Shaping an antibody Fv against an ArsR-family regulator

A glutamate near the end of a helix, reached by both antibody chains, is the landmark of this site on a helix-turn-helix transcriptional regulator of the ArsR family from Geotalea. Around it lie basic side chains, an exposed hydrophobic patch and a short stretch of strand. All structures and effects here come from computation, and none has been confirmed by experiment.

The target sequence: MTVEEQALLIRILGHPVRLRIVTELGDRCVCVKEMWQHLCLPQAVVSQHLKVLKESGIVTARREGTRVCYSLQAELMAELVTVLSPRKVPAPCASDPSGRQ

The starting Fv: VH: EVQLQESGPSLVKPSQTLSLTCSVTGDYDDEDDWSWIRKFPGNKLEYMGYIRDDGNGHYHPSLKSRISITRDTSKNQHYLQLSSVTTEDTATYYCANYSLDYWGEGTLVTVSA VL: DIVLTQSPATLSVTPGDSVSLSCRASQSIDSFLHWYQQKSHESPRLLIKYIVLRNSGIPSRFSGSGSGTDFTLSINSVETEDFGMYFCQQGYSSLYTFGGGTKLEIK

Computed backbone of the complex, before any changes:
Amino acid sequence: MTVEEQALLIRILGHPVRLRIVTELGDRCVCVKEMWQHLCLPQAVVSQHLKVLKESGIVTARREGTRVCYSLQAELMAELVTVLSPRKVPAPCASDPSGRQ
Amino acid sequence: EVQLQESGPSLVKPSQTLSLTCSVTGDYDDEDDWSWIRKFPGNKLEYMGYIRDDGNGHYHPSLKSRISITRDTSKNQHYLQLSSVTTEDTATYYCANYSLDYWGEGTLVTVSA
Amino acid sequence: DIVLTQSPATLSVTPGDSVSLSCRASQSIDSFLHWYQQKSHESPRLLIKYIVLRNSGIPSRFSGSGSGTDFTLSINSVETEDFGMYFCQQGYSSLYTFGGGTKLEIK
Repeated sequence: MTVEEQALLIRILGHPVRLRIVTELGDRCVCVKEMWQHLCLPQAVVSQHLKVLKESGIVTARREGTRVCYSLQAELMAELVTVLSPRKVPAPCASDPSGRQ
Repeated sequence: EVQLQESGPSLVKPSQTLSLTCSVTGDYDDEDDWSWIRKFPGNKLEYMGYIRDDGNGHYHPSLKSRISITRDTSKNQHYLQLSSVTTEDTATYYCANYSLDYWGEGTLVTVSA
Repeated sequence: DIVLTQSPATLSVTPGDSVSLSCRASQSIDSFLHWYQQKSHESPRLLIKYIVLRNSGIPSRFSGSGSGTDFTLSINSVETEDFGMYFCQQGYSSLYTFGGGTKLEIK
């Protein structure tokens, strides 16, 4: 992913309802009814935010029998977690003109 | 993949009701919402409204008095009705899913005496 | 209504040129800006969602940028198959609106 795509996805997650949906999903497959009951939010509100999460690629939908099950895109989420984790700072003067390696 | 196809009359007289059907096939989400869009002569697109999986339609305010969008989940179809049409309703009509990433082929409807 | 104003109305270019198409919203629409291509006698095709996210199967020469009210679709090295209409669409309101379009045509 590019930095622009990462920033956009982080912005999409920056909504309280969408963040709570992501937390509720974990690594499970959850139907909308279970989710809005656990979150104590109206179905219409949860469904609206799920559409945004699905369209951005943060969640995927899979049919299980007569229900549609939502789950996190694990690889995408792992990349975002990596971006947000503490990291080694690049040497600020790594472009040392001396060329010493 | 999702395939959508519009069907209905290509010619409608003023003051009549325009009725179109969208048939959905392929690997679609039964809980998706379904949209109707029209393209006027001159390339202007108008989002007309959508139908939710709970059966409630949501419509552009300018059309609210004349439009009805309904669905039949058992047939995988959804329907547009637009009453009291005028020549200004001449357009190509498309159905699509809510995210607008799958569109039908479109059907030209001409309103003329 | 959220009004989307696209400019220019027409762009005449030679294949290989790089171009930028503008979309301006009448109010902030957050990240809810999408781009579509429509060629003659075809249905609209989703290119870019949420300002920057290319839809599946869209060539990398298409890219999007912007924020808030000002958005740009860029085509790096236009190909002959790219000529047609381009529309922006806001999804901030559940009742979507479209821009007036930009026609990309061969010079």

Binder residues carry H: for the heavy chain or L: for the light, and target residues have no prefix. Numbering runs sequentially along each chain and follows no antibody scheme.

In the starting model, that glutamate, E55, hydrogen bonds with H:S99 and L:Y50. CDR-L2 lies across the helical patch around L8, while CDR-L1 meets R11. The acidic CDR-H1 forms salt bridges with K51 and the strand residue R63. This design is the first incumbent, the best so far, on which each round builds and against which it is judged.

Round 1 pairs H:D30H with L:V52A and is predicted to be strongly deleterious. H:D30 in CDR-H1 had a salt bridge with R63, and L:V52 in CDR-L2 rested on E4, E5 and L8. The variant cannot be placed reliably on the target. Lost charge and lost bulk are both plausible causes.

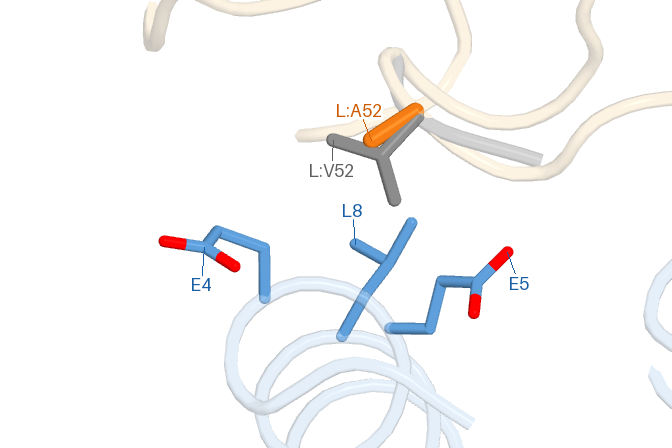
L:V52A beside E4, E5 and L8, with the old side chain in gray, the new one in orange and target residues in blue. These views use one predicted model apiece and draw its polar contacts as dashes; some don't hold up in repeat predictions, and the text doesn't count them.

Round 2, H:E31L with L:Y50F, is predicted to be neutral, so the incumbent stays. Position H:31 only grazes the target with either side chain. Phenylalanine at L:50 gives up the hydrogen bond to E55 but keeps the packing on L8, I12, V52 and E55, and adds S56. This suggests that the ring matters more than its hydroxyl.

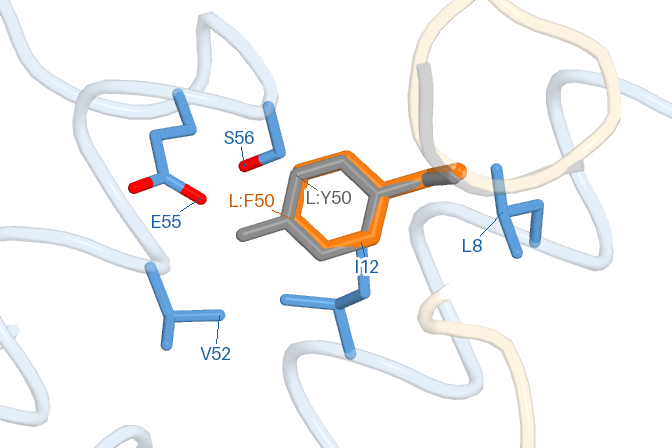
L:Y50F with L8, I12, V52, E55 and S56.

Round 3 combines H:D30Q, H:R52I, L:F32W and L:Y50I, which together are predicted to destabilize the complex severely. No credible binding mode emerges. The swaps remove the charge facing R63, replace a CDR-H2 arginine that merely brushed A44, enlarge the CDR-L1 ring against V52 and take away the ring at L:50. The blame cannot be divided among them.

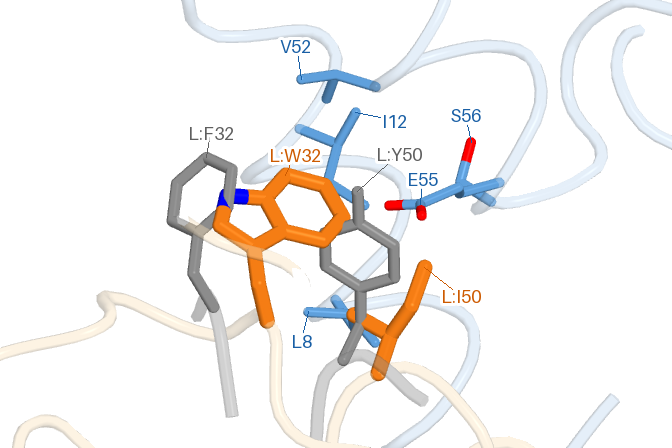
L:Y50I and L:F32W with L8, I12, V52, E55 and S56.

In round 4, H:Y98D, H:S99G, L:Y50H and L:V52Y are likewise predicted to be highly deleterious. In CDR-H3, H:Y98 lay against K51 and H:S99 bonded to E55. Both side chains that hydrogen bond to E55 change at once, and a bulky ring replaces the valine beside L8. The placement becomes too uncertain to show which matters.

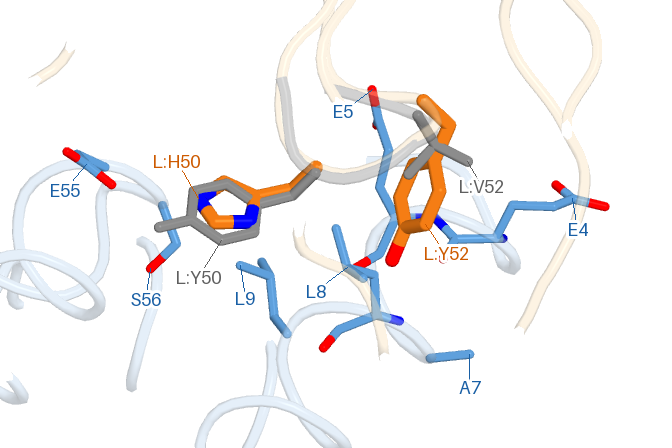
L:Y50H and L:V52Y, overlaid on the earlier design's pose, with E4, E5, A7, L8, L9, E55 and S56.

Round 5 tries H:Y98H and L:Y50K, and the prediction is a sharply destabilized complex. There is no dependable model of the new contacts. Lysine could in principle pair with E55, but it is probably a poor substitute for a ring lying on L8, I12 and V52. The smaller ring beside K51 may also contribute.

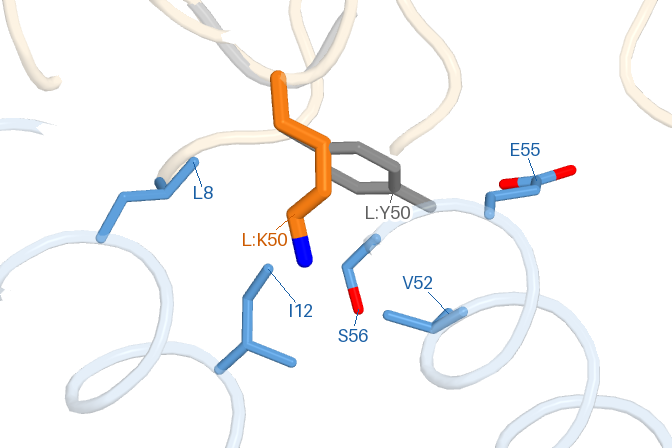
L:Y50K, overlaid on the earlier design's pose, with L8, I12, V52, E55 and S56.

Round 6 brings H:D29N and L:V52L, a pair predicted to be beneficial, and it becomes the incumbent. H:29 shifts from packing on V68 to packing on R63, with a backbone hydrogen bond there, and nearby H:E31 gains a salt bridge to K54. Leucine at L:52 meets E4, E5 and L8 just as valine did, perhaps more snugly. Either swap could account for the gain.

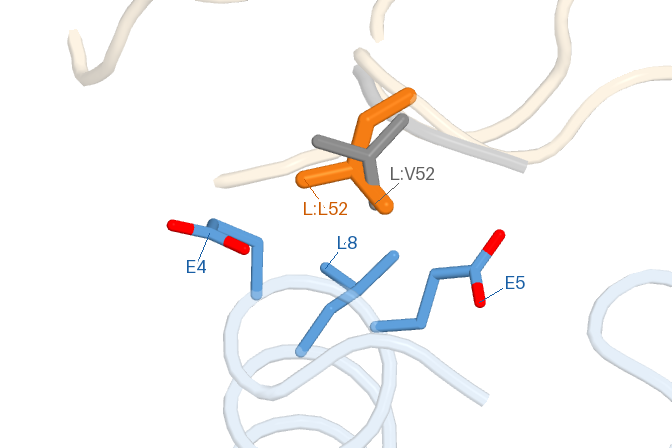
L:V52L with E4, E5 and L8.

Round 7 makes the single swap L:S31Y, which is predicted to stabilize the complex and is carried forward. In the incumbent, this CDR-L1 serine is only in light contact with L8 and R11. Tyrosine packs on L8, R11 and I12 and hydrogen bonds to R18, although L:Y50 comes off L8. The fit makes chemical sense, with a ring to cover hydrophobic surface and a hydroxyl to meet the arginine beyond it.

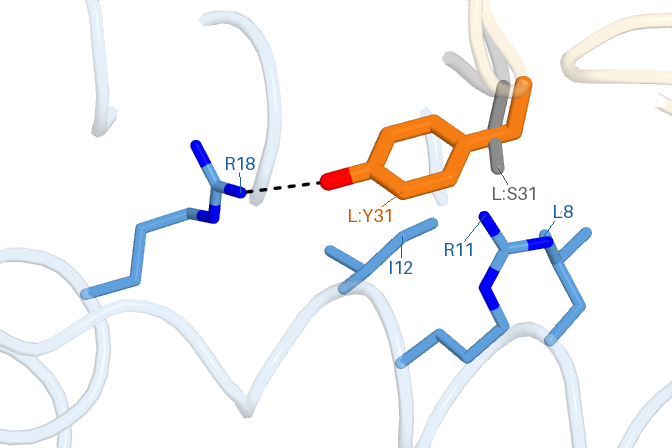
L:S31Y with L8, R11, I12 and R18.

Round 8 introduces H:D30P, H:E31D, H:Y98D and L:F32Y, predicted to be beneficial as a set, and all join the incumbent. H:D30 has by now no stable contact, whereas proline packs on R63 and V68 and may stiffen the loop. H:D31 turns a glancing contact with V68 into real packing and hydrogen bonds to Y70, as H:N29 now does too. H:D98 lies against K51 as the tyrosine did, so this swap, also present in round 4, is tolerable in this company. L:Y32 bonds to R18, where phenylalanine only skimmed V52.

Elsewhere, H:D32 forms a salt bridge with K54 and L:Y96 bonds to K51, while H:D33 loses its salt bridge to K51. No single swap can take the credit for so broad a rearrangement.

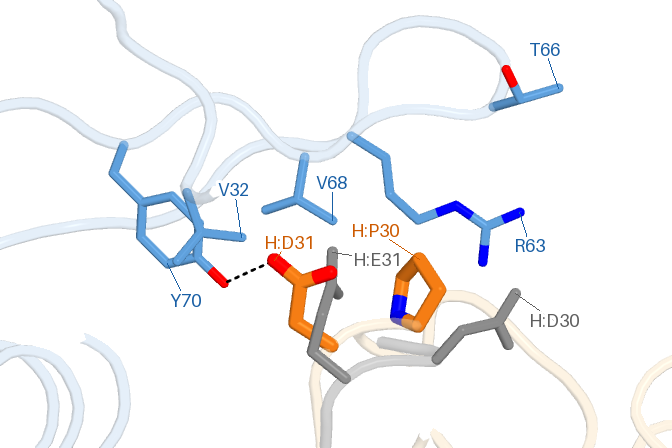
H:E31D and H:D30P with V32, R63, T66, V68 and Y70.

For L:K49R in round 9, the predicted effect is neutral, and lysine stays. This framework residue trades a hydrogen bond to the E55 backbone for packing and a salt bridge with the same glutamate. The two arrangements appear to be worth about the same.

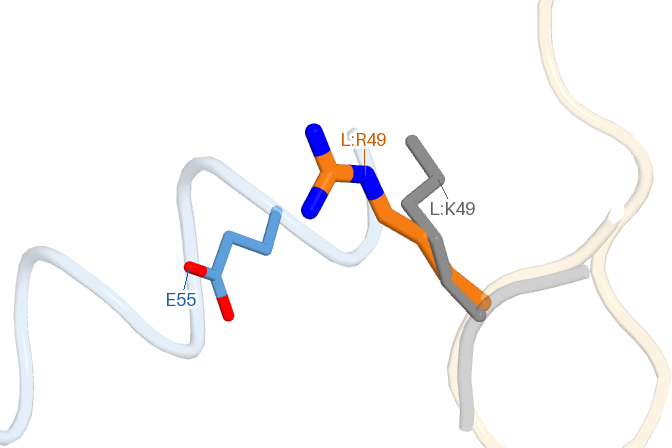
L:K49R with E55.

Round 10 applies L:Y31N, L:K49F, L:L52V and L:L53D, and is predicted to be severely deleterious. The Fv no longer finds a convincing position. The swaps remove the ring over L8, R11 and I12, drop the lysine that bonded to E55 and return L:52 to valine. They also put a carboxylate where L:L53 packed on E5, L8 and S56. Lost hydrophobic cover and repulsion from E5 are reasonable guesses.

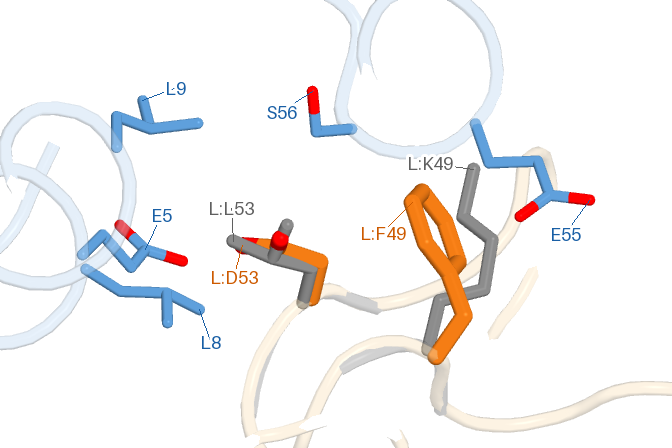
L:L53D and L:K49F, overlaid on the earlier design's pose, with E5, L8, L9, E55 and S56.

Round 11, H:D27S with L:Y31L, is predicted to destabilize the complex. H:27 loses only a faint contact with R63. Leucine at L:31 still packs on L8 and R11 but reaches neither I12 nor R18, and the bonds from L:Y32 to R18 and from H:D31 to Y70 also disappear. The missing tyrosine is the likelier cause, though it is not tested alone here.

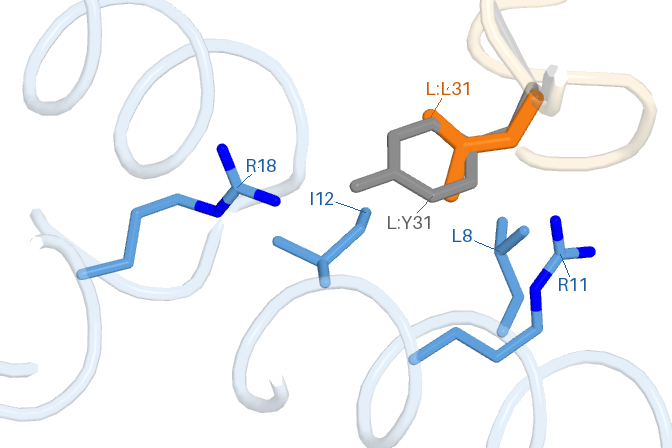
L:Y31L with L8, R11, I12 and R18.

L:L52F, alone in round 12, is predicted to be deleterious. The ring keeps E4 and L8 but loses E5. L:Y50 regains L8, yet L:Y32 lets go of R18 and H:D31 of V68. A larger, flatter side chain may nudge the whole Fv out of register.

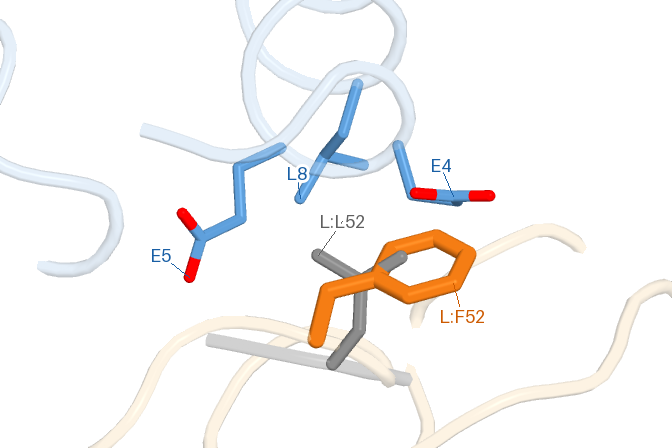
L:L52F with E4, E5 and L8.

Round 13 tests L:L52N, which is also predicted to destabilize the complex. Asparagine packs on E5 and L8 and bonds to the E4 backbone, and L:L53 picks up L9. Across the interface, however, H:D31 loses both V68 and Y70. As with phenylalanine, a change here seems to alter how the distant heavy-chain loop sits.

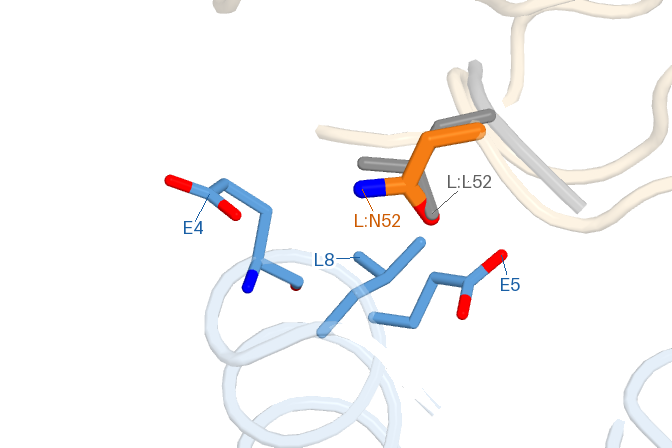
L:L52N with E4, E5 and L8.

Round 14 couples L:Y32N with L:L52D, and the pair is predicted to be strongly deleterious. No trustworthy complex results. Asparagine is probably too short to keep the tyrosine's bond to R18, and aspartate brings negative charge to a spot bordered by E4 and E5.

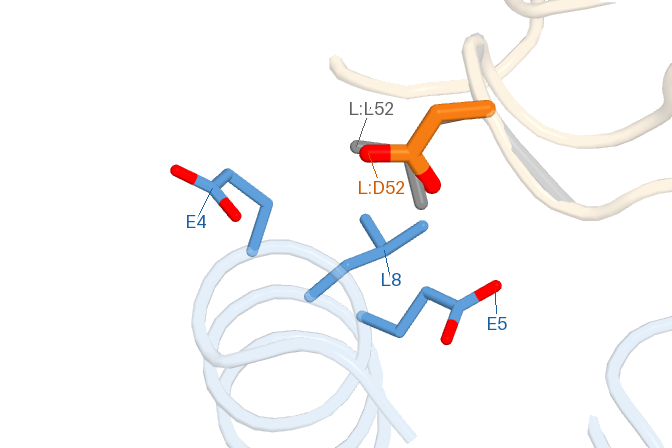
L:L52D, overlaid on the earlier design's pose, with E4, E5 and L8.

In round 15, H:P30T and L:L53A are predicted to destabilize the complex greatly. The binding mode is again unresolved. Proline had packed on R63 and V68, and leucine on E5, L8 and S56, so the swaps may loosen both ends of the interface together.

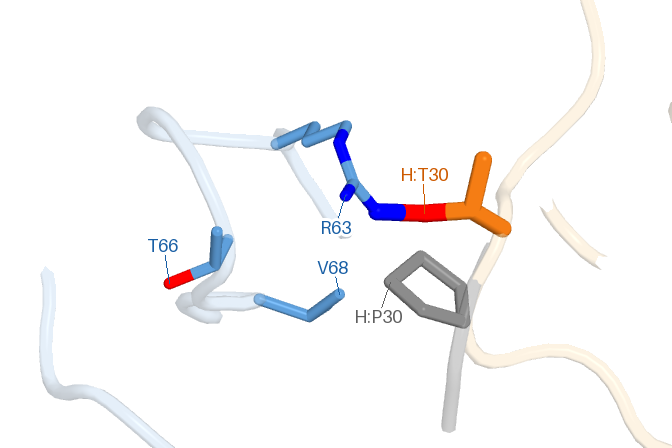
H:P30T with R63, T66 and V68.

The best design overall is the incumbent from round 8, carrying H:D29N, H:D30P, H:E31D, H:Y98D, L:S31Y, L:F32Y and L:V52L. Its interface is modelled with confidence and is predicted to be far better than the starting one.

Its sequence: VH: EVQLQESGPSLVKPSQTLSLTCSVTGDYNPDDDWSWIRKFPGNKLEYMGYIRDDGNGHYHPSLKSRISITRDTSKNQHYLQLSSVTTEDTATYYCANDSLDYWGEGTLVTVSA VL: DIVLTQSPATLSVTPGDSVSLSCRASQSIDYYLHWYQQKSHESPRLLIKYILLRNSGIPSRFSGSGSGTDFTLSINSVETEDFGMYFCQQGYSSLYTFGGGTKLEIK

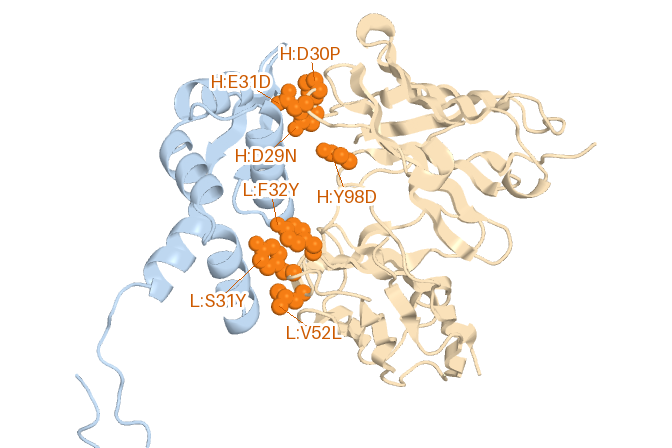
The whole final complex, with the target in pale blue, the binder in pale orange and side chains that differ from the start as orange spheres.

On the helical face, the predictions favor hydrophobic cover edged with hydrogen bonds. The clearest case is tyrosine at L:31, spanning L8, R11 and I12 to reach R18, with L:Y32 also bonding to R18 and L:D30 pairing with R11. Leucine is preferred to phenylalanine or asparagine at L:52, and another leucine at L:53 completes the cover of L8. Around E55, the models favor tyrosine or phenylalanine at L:50, accept lysine or arginine at L:49, and retain H:S99 as a hydrogen-bond partner.

On the strands, the favored CDR-H1 is compact, with H:N29, H:P30 and H:D31 packing around V68. The asparagine and aspartate bond to Y70, and the loop's backbone holds R63. The lysines take acidic or polar neighbors, H:D32 for K54 and H:D98 and L:Y96 for K51. The predictions argue against shrinking the leucines at L:52 and L:53, placing acids there beside E4 and E5, or giving up the rings at L:31, L:32 and L:50, though these warnings rest mostly on swaps made in combination.